A helical minibinder for a cyclin-dependent kinases regulatory subunit

An exposed β-sheet poses a problem of mixed chemistry: a binder has to cover nonpolar side chains while accommodating the polar groups among them. The site on this target, a eukaryotic cyclin-dependent kinases regulatory subunit, offered tyrosines, a histidine, isoleucines and a methionine on its strands, bordered by loops carrying charged residues.

Target sequence: MSGTAHNGFYYSRKYYDDVYEYRHVIMPEEMVKKYNFDHLLSEQEWRGLGIQMSQGWVHYDYHKPEPNILMFRRPHDGNIPEDAQ

Starting sequence of the 69-residue minibinder: SKEYEEAKKDMKLEYVAGVDKIKRKNLTPEEREKEILNLLPAVFLPRDPEFYEEKLEKNPEYIEEVANQ

This is the structural model for those sequences.
Amino acid sequence: MSGTAHNGFYYSRKYYDDVYEYRHVIMPEEMVKKYNFDHLLSEQEWRGLGIQMSQGWVHYDYHKPEPNILMFRRPHDGNIPEDAQ
Amino acid sequence: SKEYEEAKKDMKLEYVAGVDKIKRKNLTPEEREKEILNLLPAVFLPRDPEFYEEKLEKNPEYIEEVANQ
């Protein structure tokens, strides 16, 4: 339900489909103004911005109307929490 | 307040997740826009009616933009 703020970034709770788990991150407004978001970020790039997540997450898309929202996913092991929608 | 600002971020993130789920369905463009249109009142109308009015009732192109990202 609720996300979590950390160092100016705001992390969503996770949601799932049959293959991936998903999490999205809202970047600080200052940072959006400094960076050119014309490509998907590598792990080194988004960790360098200060985003902190466990291993395996891939930046797979932007929410184009609001490009300060970075969309991440990673494969899951088939265990989906009952309340994770 | 901080609580208010975080609630707005939660609503936006819930919306982004809902749009992403809809876009993964095998829908025609018209069906996708309709499902996105139905999603927005469920997320925003109870909590941020001004955003809902601004984005949907005053800017009908917004739904098409979101659906085609």
């Amino acid at each position: 339900m609720s996300g979590t703020a950390h160092n100016g970034f705001y992390y969503s709770r996770k949601y799932y489909d049959d293959v991936y788990e998903y999490r999205h991150v809202i970047m600080p407004e200052e940072m959006v103004k400094k960076y050119n978001f014309d490509h998907l970020l590598s792990e080194q790039e988004w960790r360098g911005l200060g985003i902190q997540m466990s291993q395996g997450w891939v930046h797979y898309d932007y929410h184009k109307p609001e490009p300060n929202i970075l969309m991440f996913r990673r494969p899951h092991d088939g265990n989906i929490p009952e309340d994770a929608q | 307040s901080k609580e208010y600002e975080e609630a707005k971020k939660d609503m936006k993130l819930e919306y982004v997740a809902g749009v992403d789920k809809i876009k993964r369905k095998n829908l025609t463009p018209e069906e996708r826009e309709k499902e996105i249109l139905n999603l927005l009142p469920a997320v925003f109308l109870p909590r941020d009616p001004e955003f809902y009015e601004e984005k949907l009732e005053k800017n009908p192109e917004y739904i098409e933009e979101v659906a085609n990202q």

All structures and effects on binding were computed predictions, not measurements. In the starting model, the binder's first helix lay across the sheet. Each candidate was made from the best design so far, called the parent sequence, and compared with it.

The first edit, Y15F, removed the hydroxyl from binder Tyr15, which only grazed target His63. It was predicted to be advantageous and entered the parent sequence. The new ring still only brushed His63, but binder Asp20 now packed against target Tyr60, binder Lys23 formed a salt bridge with target Asp61, and binder Val66 met target His63. The benefit may have come from a small resettling of the interface.

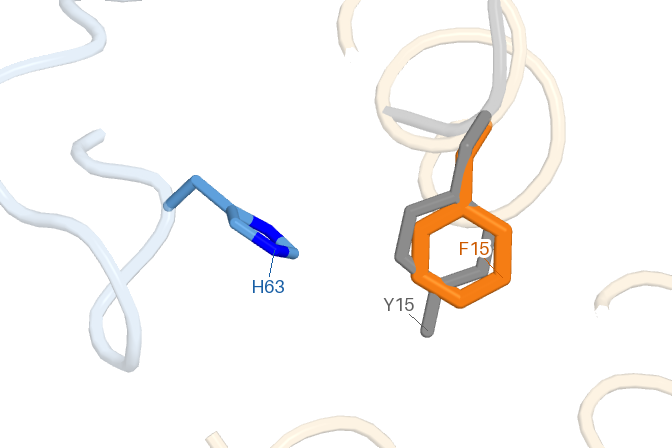
Y15F is shown beside target His63, with the old side chain gray, the new one orange and the target blue. Dashes in these pictures mark polar contacts in a single prediction; the text goes by what most predictions agree on, which may be fewer bonds.

K21D reversed the charge of binder Lys21, which rested against target Tyr15. The prediction was that it would be tolerated without gain, so the parent sequence stood. The aspartate found no steady partner, and binder Asp20 lost its hydrogen bond to that tyrosine, suggesting that neither contact was essential.

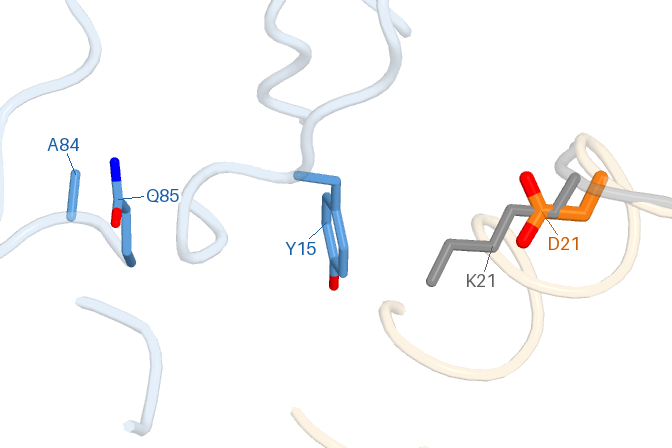
K21D is shown with target Tyr15, Ala84 and Gln85.

L13Y enlarged binder Leu13, which sat among target Tyr10, Ser12, His24 and Ile26. This candidate was predicted to be severely damaging and was dropped. The tyrosine exchanged target Tyr10 and Ile26 for Arg13 and Tyr15, while binder Asp10 lost its hydrogen bond to the backbone of target Gly3. A long, rigid ring with a polar tip probably could not fit where leucine had.

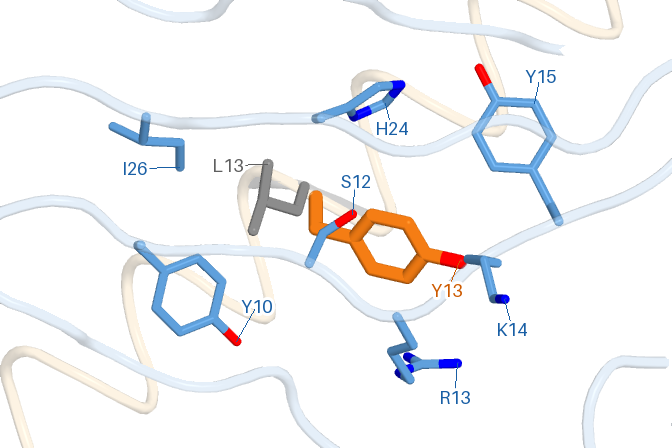
L13Y is shown among target residues including Tyr10, Ser12, Arg13, Tyr15, His24 and Ile26.

Binder Val16, a turn further along, touched target His63, Ile69 and Met71. Lengthening it through V16M was predicted to be highly damaging, and valine stayed. The model could not place this binder reliably, so crowding against the sheet was only a possible explanation.

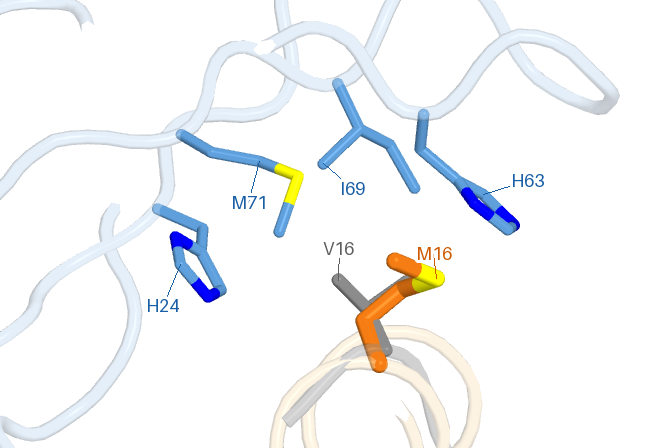
V16M is shown with target His24, His63, Ile69 and Met71.

N68L changed a third-helix asparagine that had no lasting contact with the target. Predicted to be tolerated but neutral, it was not kept. The leucine also stayed clear of the target, apparently leaving its nonpolar surface unused.

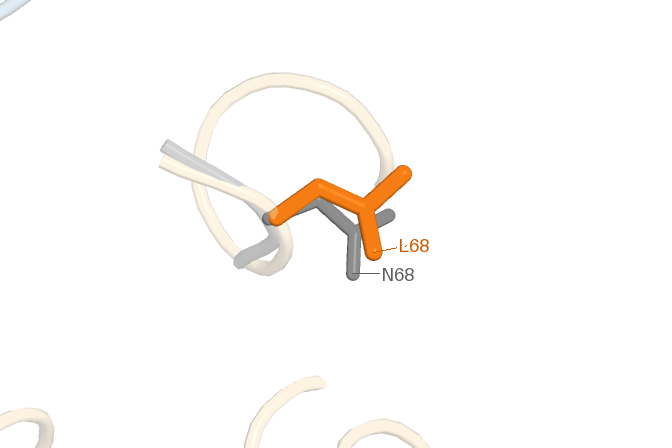
N68L is shown with no target residue near enough to draw.

E30K/E33L/K55M altered two second-helix glutamates outside the interface, along with binder Lys55, which skimmed target Glu66. Together the edits were predicted to be advantageous, and all were carried forward. None of the new residues steadily touched the target, so the contacts did not explain the gain, and no single edit could be credited.

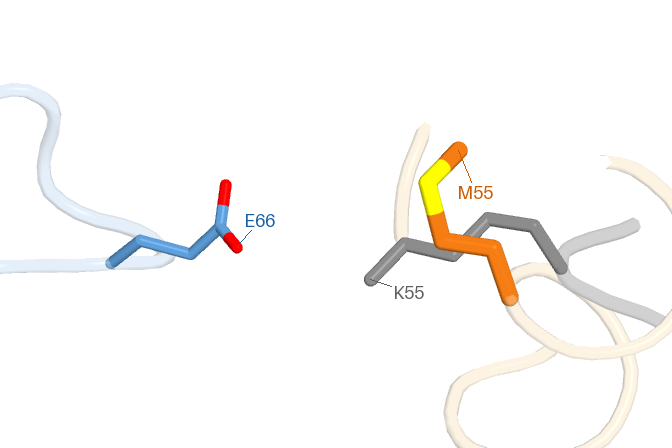
K55M is shown with target Glu66.

In D10Y/F15Y/E65V, the best-connected residue replaced was binder Asp10, which touched target Ser2 and Tyr10 and hydrogen-bonded to Tyr10 and the Gly3 backbone. Binder Phe15 grazed target His63, and binder Glu65 lay against target Pro65. The combination was predicted to be strongly damaging and was discarded. The new tyrosine at position 10 bonded to the backbone of target Thr4 and Ala5, the other edited positions lost contact, and the binder shifted, giving up its salt bridge to target Asp61. The new hydrogen bonds apparently did not compensate for the disturbance.

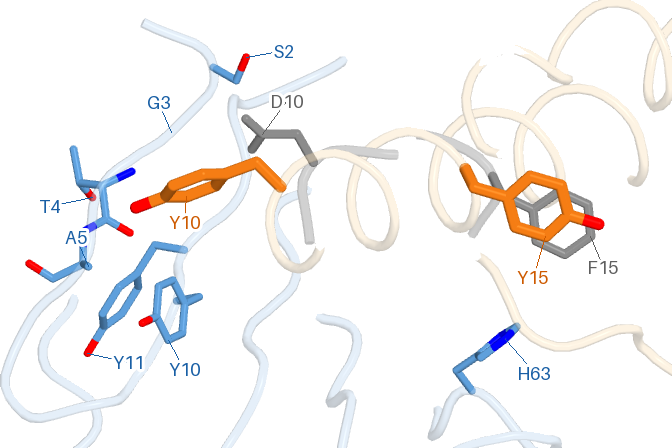
D10Y/F15Y is shown with target residues including Ser2, Gly3, Thr4, Ala5, Tyr10 and His63.

D10L/K12R/R24F replaced the same aspartate, together with binder Lys12, salt-bridged to target Glu66, and binder Arg24, resting on target Tyr22. Its predicted effect was severely damaging, and the parent sequence was retained. No dependable arrangement emerged. Leucine could not supply the aspartate's hydrogen bonds, but the other edits may also have contributed.

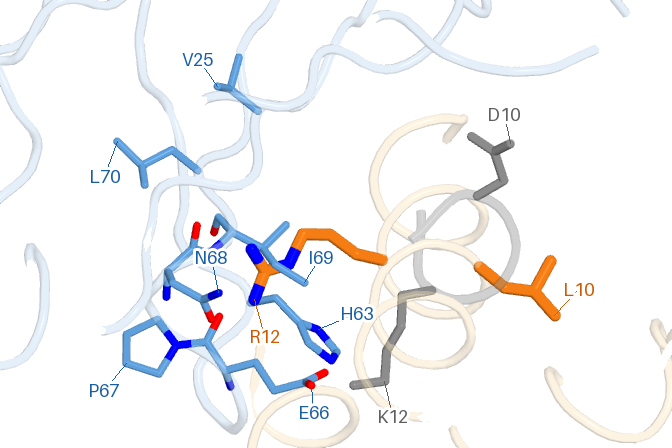
D10L/K12R is overlaid on the earlier pose, with target residues including His63, Glu66 and Ile69.

Next, E65V alone replaced the binder glutamate beside target Pro65. It was predicted to be tolerated, with no real change, and was not adopted. Valine packed against target Lys64 and Pro65, while binder Val66 and Gln69 lost contacts with target His63, plausibly an even trade. The result pointed toward D10Y, F15Y or a combined effect as the source of the earlier loss.

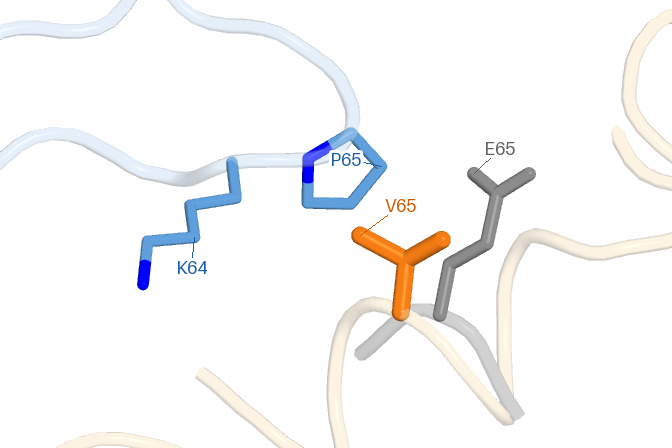
E65V is shown with target Lys64 and Pro65.

E6D/V16M/K23R changed binder Glu6 on target Tyr10, binder Val16 against the sheet, and the binder lysine paired with target Asp61. This set was predicted to be very damaging and went no further. The aspartate and methionine kept their predecessors' partners, but arginine scarcely reached Asp61. Binder Leu13 also left target His24, and binder Asp20 stopped packing against target Tyr60. Given its earlier result, methionine was a likely contributor, perhaps by propping the helix off the sheet.

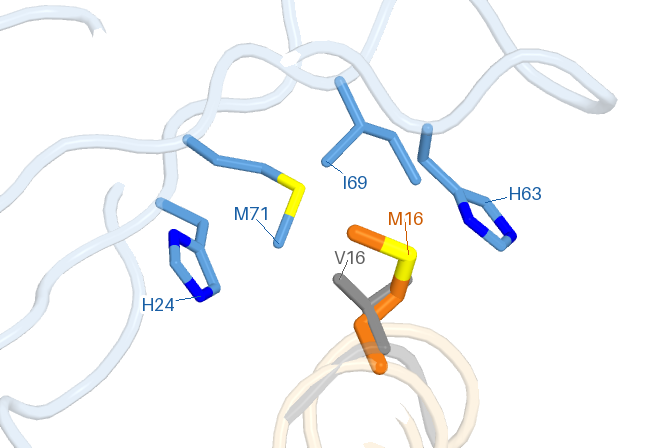
V16M is shown among target His24, His63, Ile69 and Met71.

V66G removed a third-helix side chain that leaned on target His63. The edit was predicted to be markedly damaging and was rejected. Glycine made no steady contact, and the salt bridge to target Asp61 and a hydrogen bond from binder Tyr62 to target Glu66 disappeared. Because glycine favors helices poorly, it may have loosened this part of the binder.

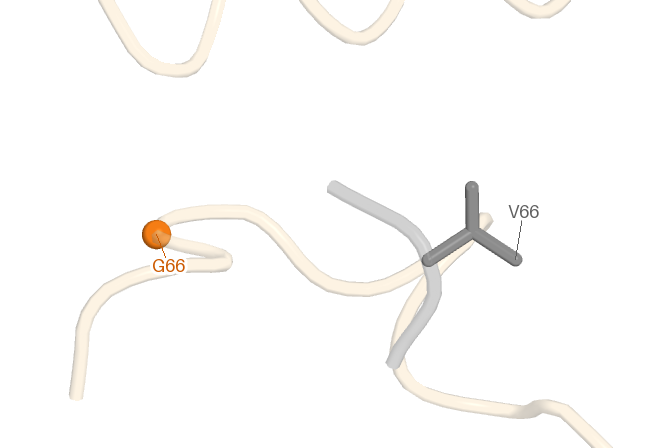
V66G is shown with the old binder overlaid on the new pose and no target residue near enough to draw.

E6L put a nonpolar side chain in place of the binder glutamate against target Tyr10. The change was predicted to be advantageous, and this candidate became the parent sequence. Leucine kept Tyr10 and added target Met1 and Ala5, while binder Asp10 and Glu14 gained hydrogen bonds to target Ser2. A hydrocarbon probably suited the aromatic ring better than a carboxylate, which is costly to remove from water.

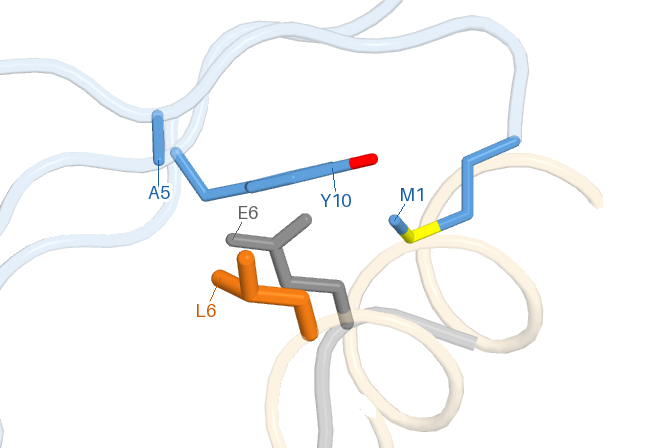
E6L is shown with target Met1, Ala5 and Tyr10.

A7S added a hydroxyl to neighboring binder Ala7, which lightly touched target Met1. With the edit predicted to be damaging, alanine remained. Serine had no steady partner, and binder Leu6 lost target Met1 and Ala5. Serine's polarity or weaker helix preference may have been responsible.

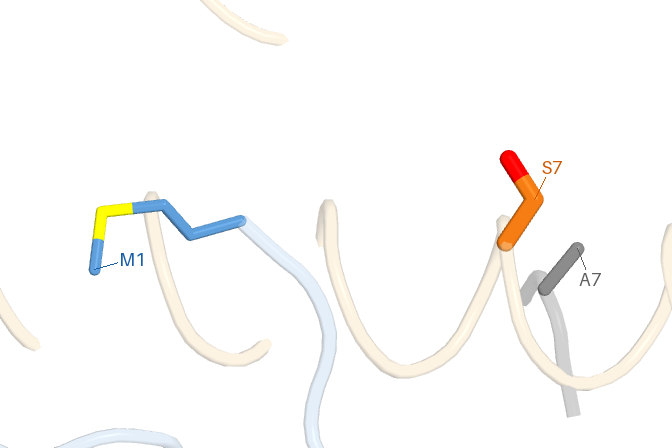
A7S is shown with target Met1.

A42G removed the methyl group of a second-helix alanine that did not engage the target. It too was predicted to be damaging and was set aside. No contact changed to explain this, although glycine could have destabilized the binder's fold.

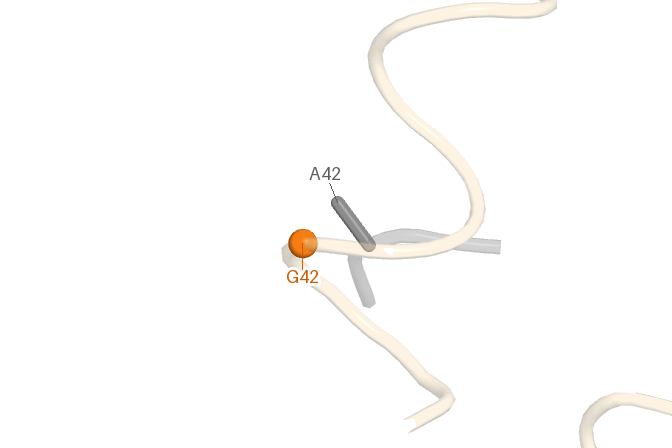
A42G is shown with no target residue within drawing distance.

V16I added a single carbon to the binder valine lying on target His63, Ile69 and Met71. The addition was predicted to be severely damaging and was not retained. Isoleucine touched the same residues, but binder Leu13 lost target His24, and binder Leu6 lost target Ala5. As with methionine, the likeliest reading was that the site had little room for extra bulk.

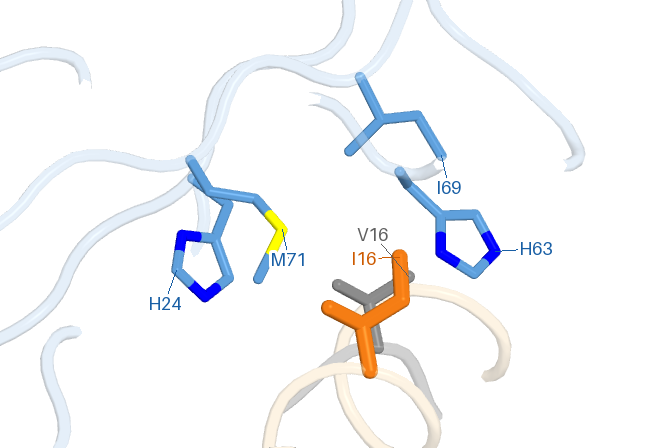
V16I is shown with target His24, His63, Ile69 and Met71.

P60K replaced a third-helix proline that had no steady target contact. This edit was predicted to be advantageous and was kept. The new lysine did not engage the target either, but binder Lys58 gained packing with target Glu66 and binder Val16 with target His24, even as binder Leu6 released target Met1 and Ala5. Removing proline's backbone constraint may have let the helices settle better.

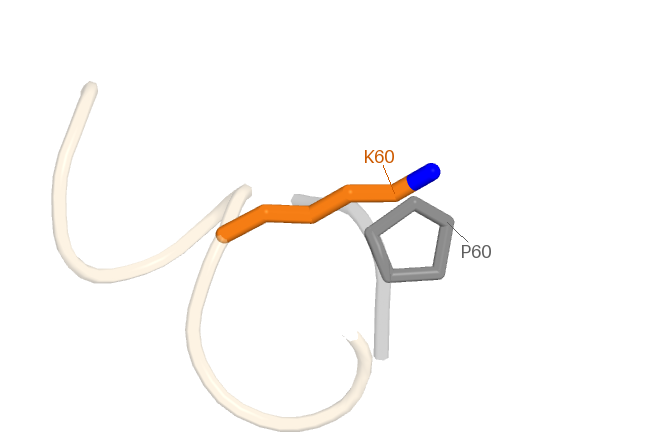
P60K is shown with the old binder overlaid on the new pose and no target residue close enough to draw.

The best design overall carried E6L/Y15F/E30K/E33L/K55M/P60K. Together these edits were predicted to be highly advantageous over the start, and the interface was modelled with confidence.

Final sequence: SKEYELAKKDMKLEFVAGVDKIKRKNLTPKERLKEILNLLPAVFLPRDPEFYEEMLEKNKEYIEEVANQ

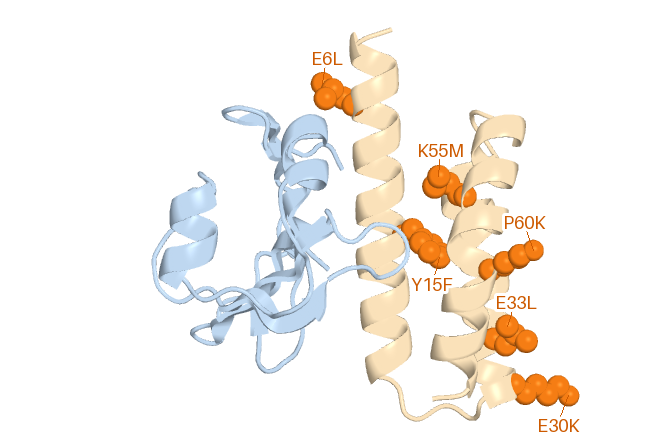
The final complex is shown with the target pale blue, the binder pale orange and the side chains that differ from the start as orange spheres.

The predictions favored a first helix with closely sized nonpolar side chains: binder Leu6 on target Tyr10, binder Leu13 among target Tyr10, His24 and Ile26, and binder Val16 against target His24, His63, Ile69 and Met71. Phenylalanine was preferred to tyrosine at binder position 15. Polar partners surrounded this core, although none was edited alone. Binder Asp10 hydrogen-bonded to target Gly3 and Tyr10, and binder Asp20 to target Tyr15 and Tyr60, while binder Lys12 and Lys23 paired with target Glu66 and Asp61, respectively. From the third helix, binder Lys58, Asn59 and Tyr62 covered the target loop from His63 to Glu66.

Within the binder, the predictions argued against tyrosine at position 13, enlarging Val16, serine at 7, and glycine at 42 or 66, and they preferred lysine to proline at 60. They thus appeared to favor well-formed helices presenting compact hydrocarbons to the sheet, with matching polar groups around the rim.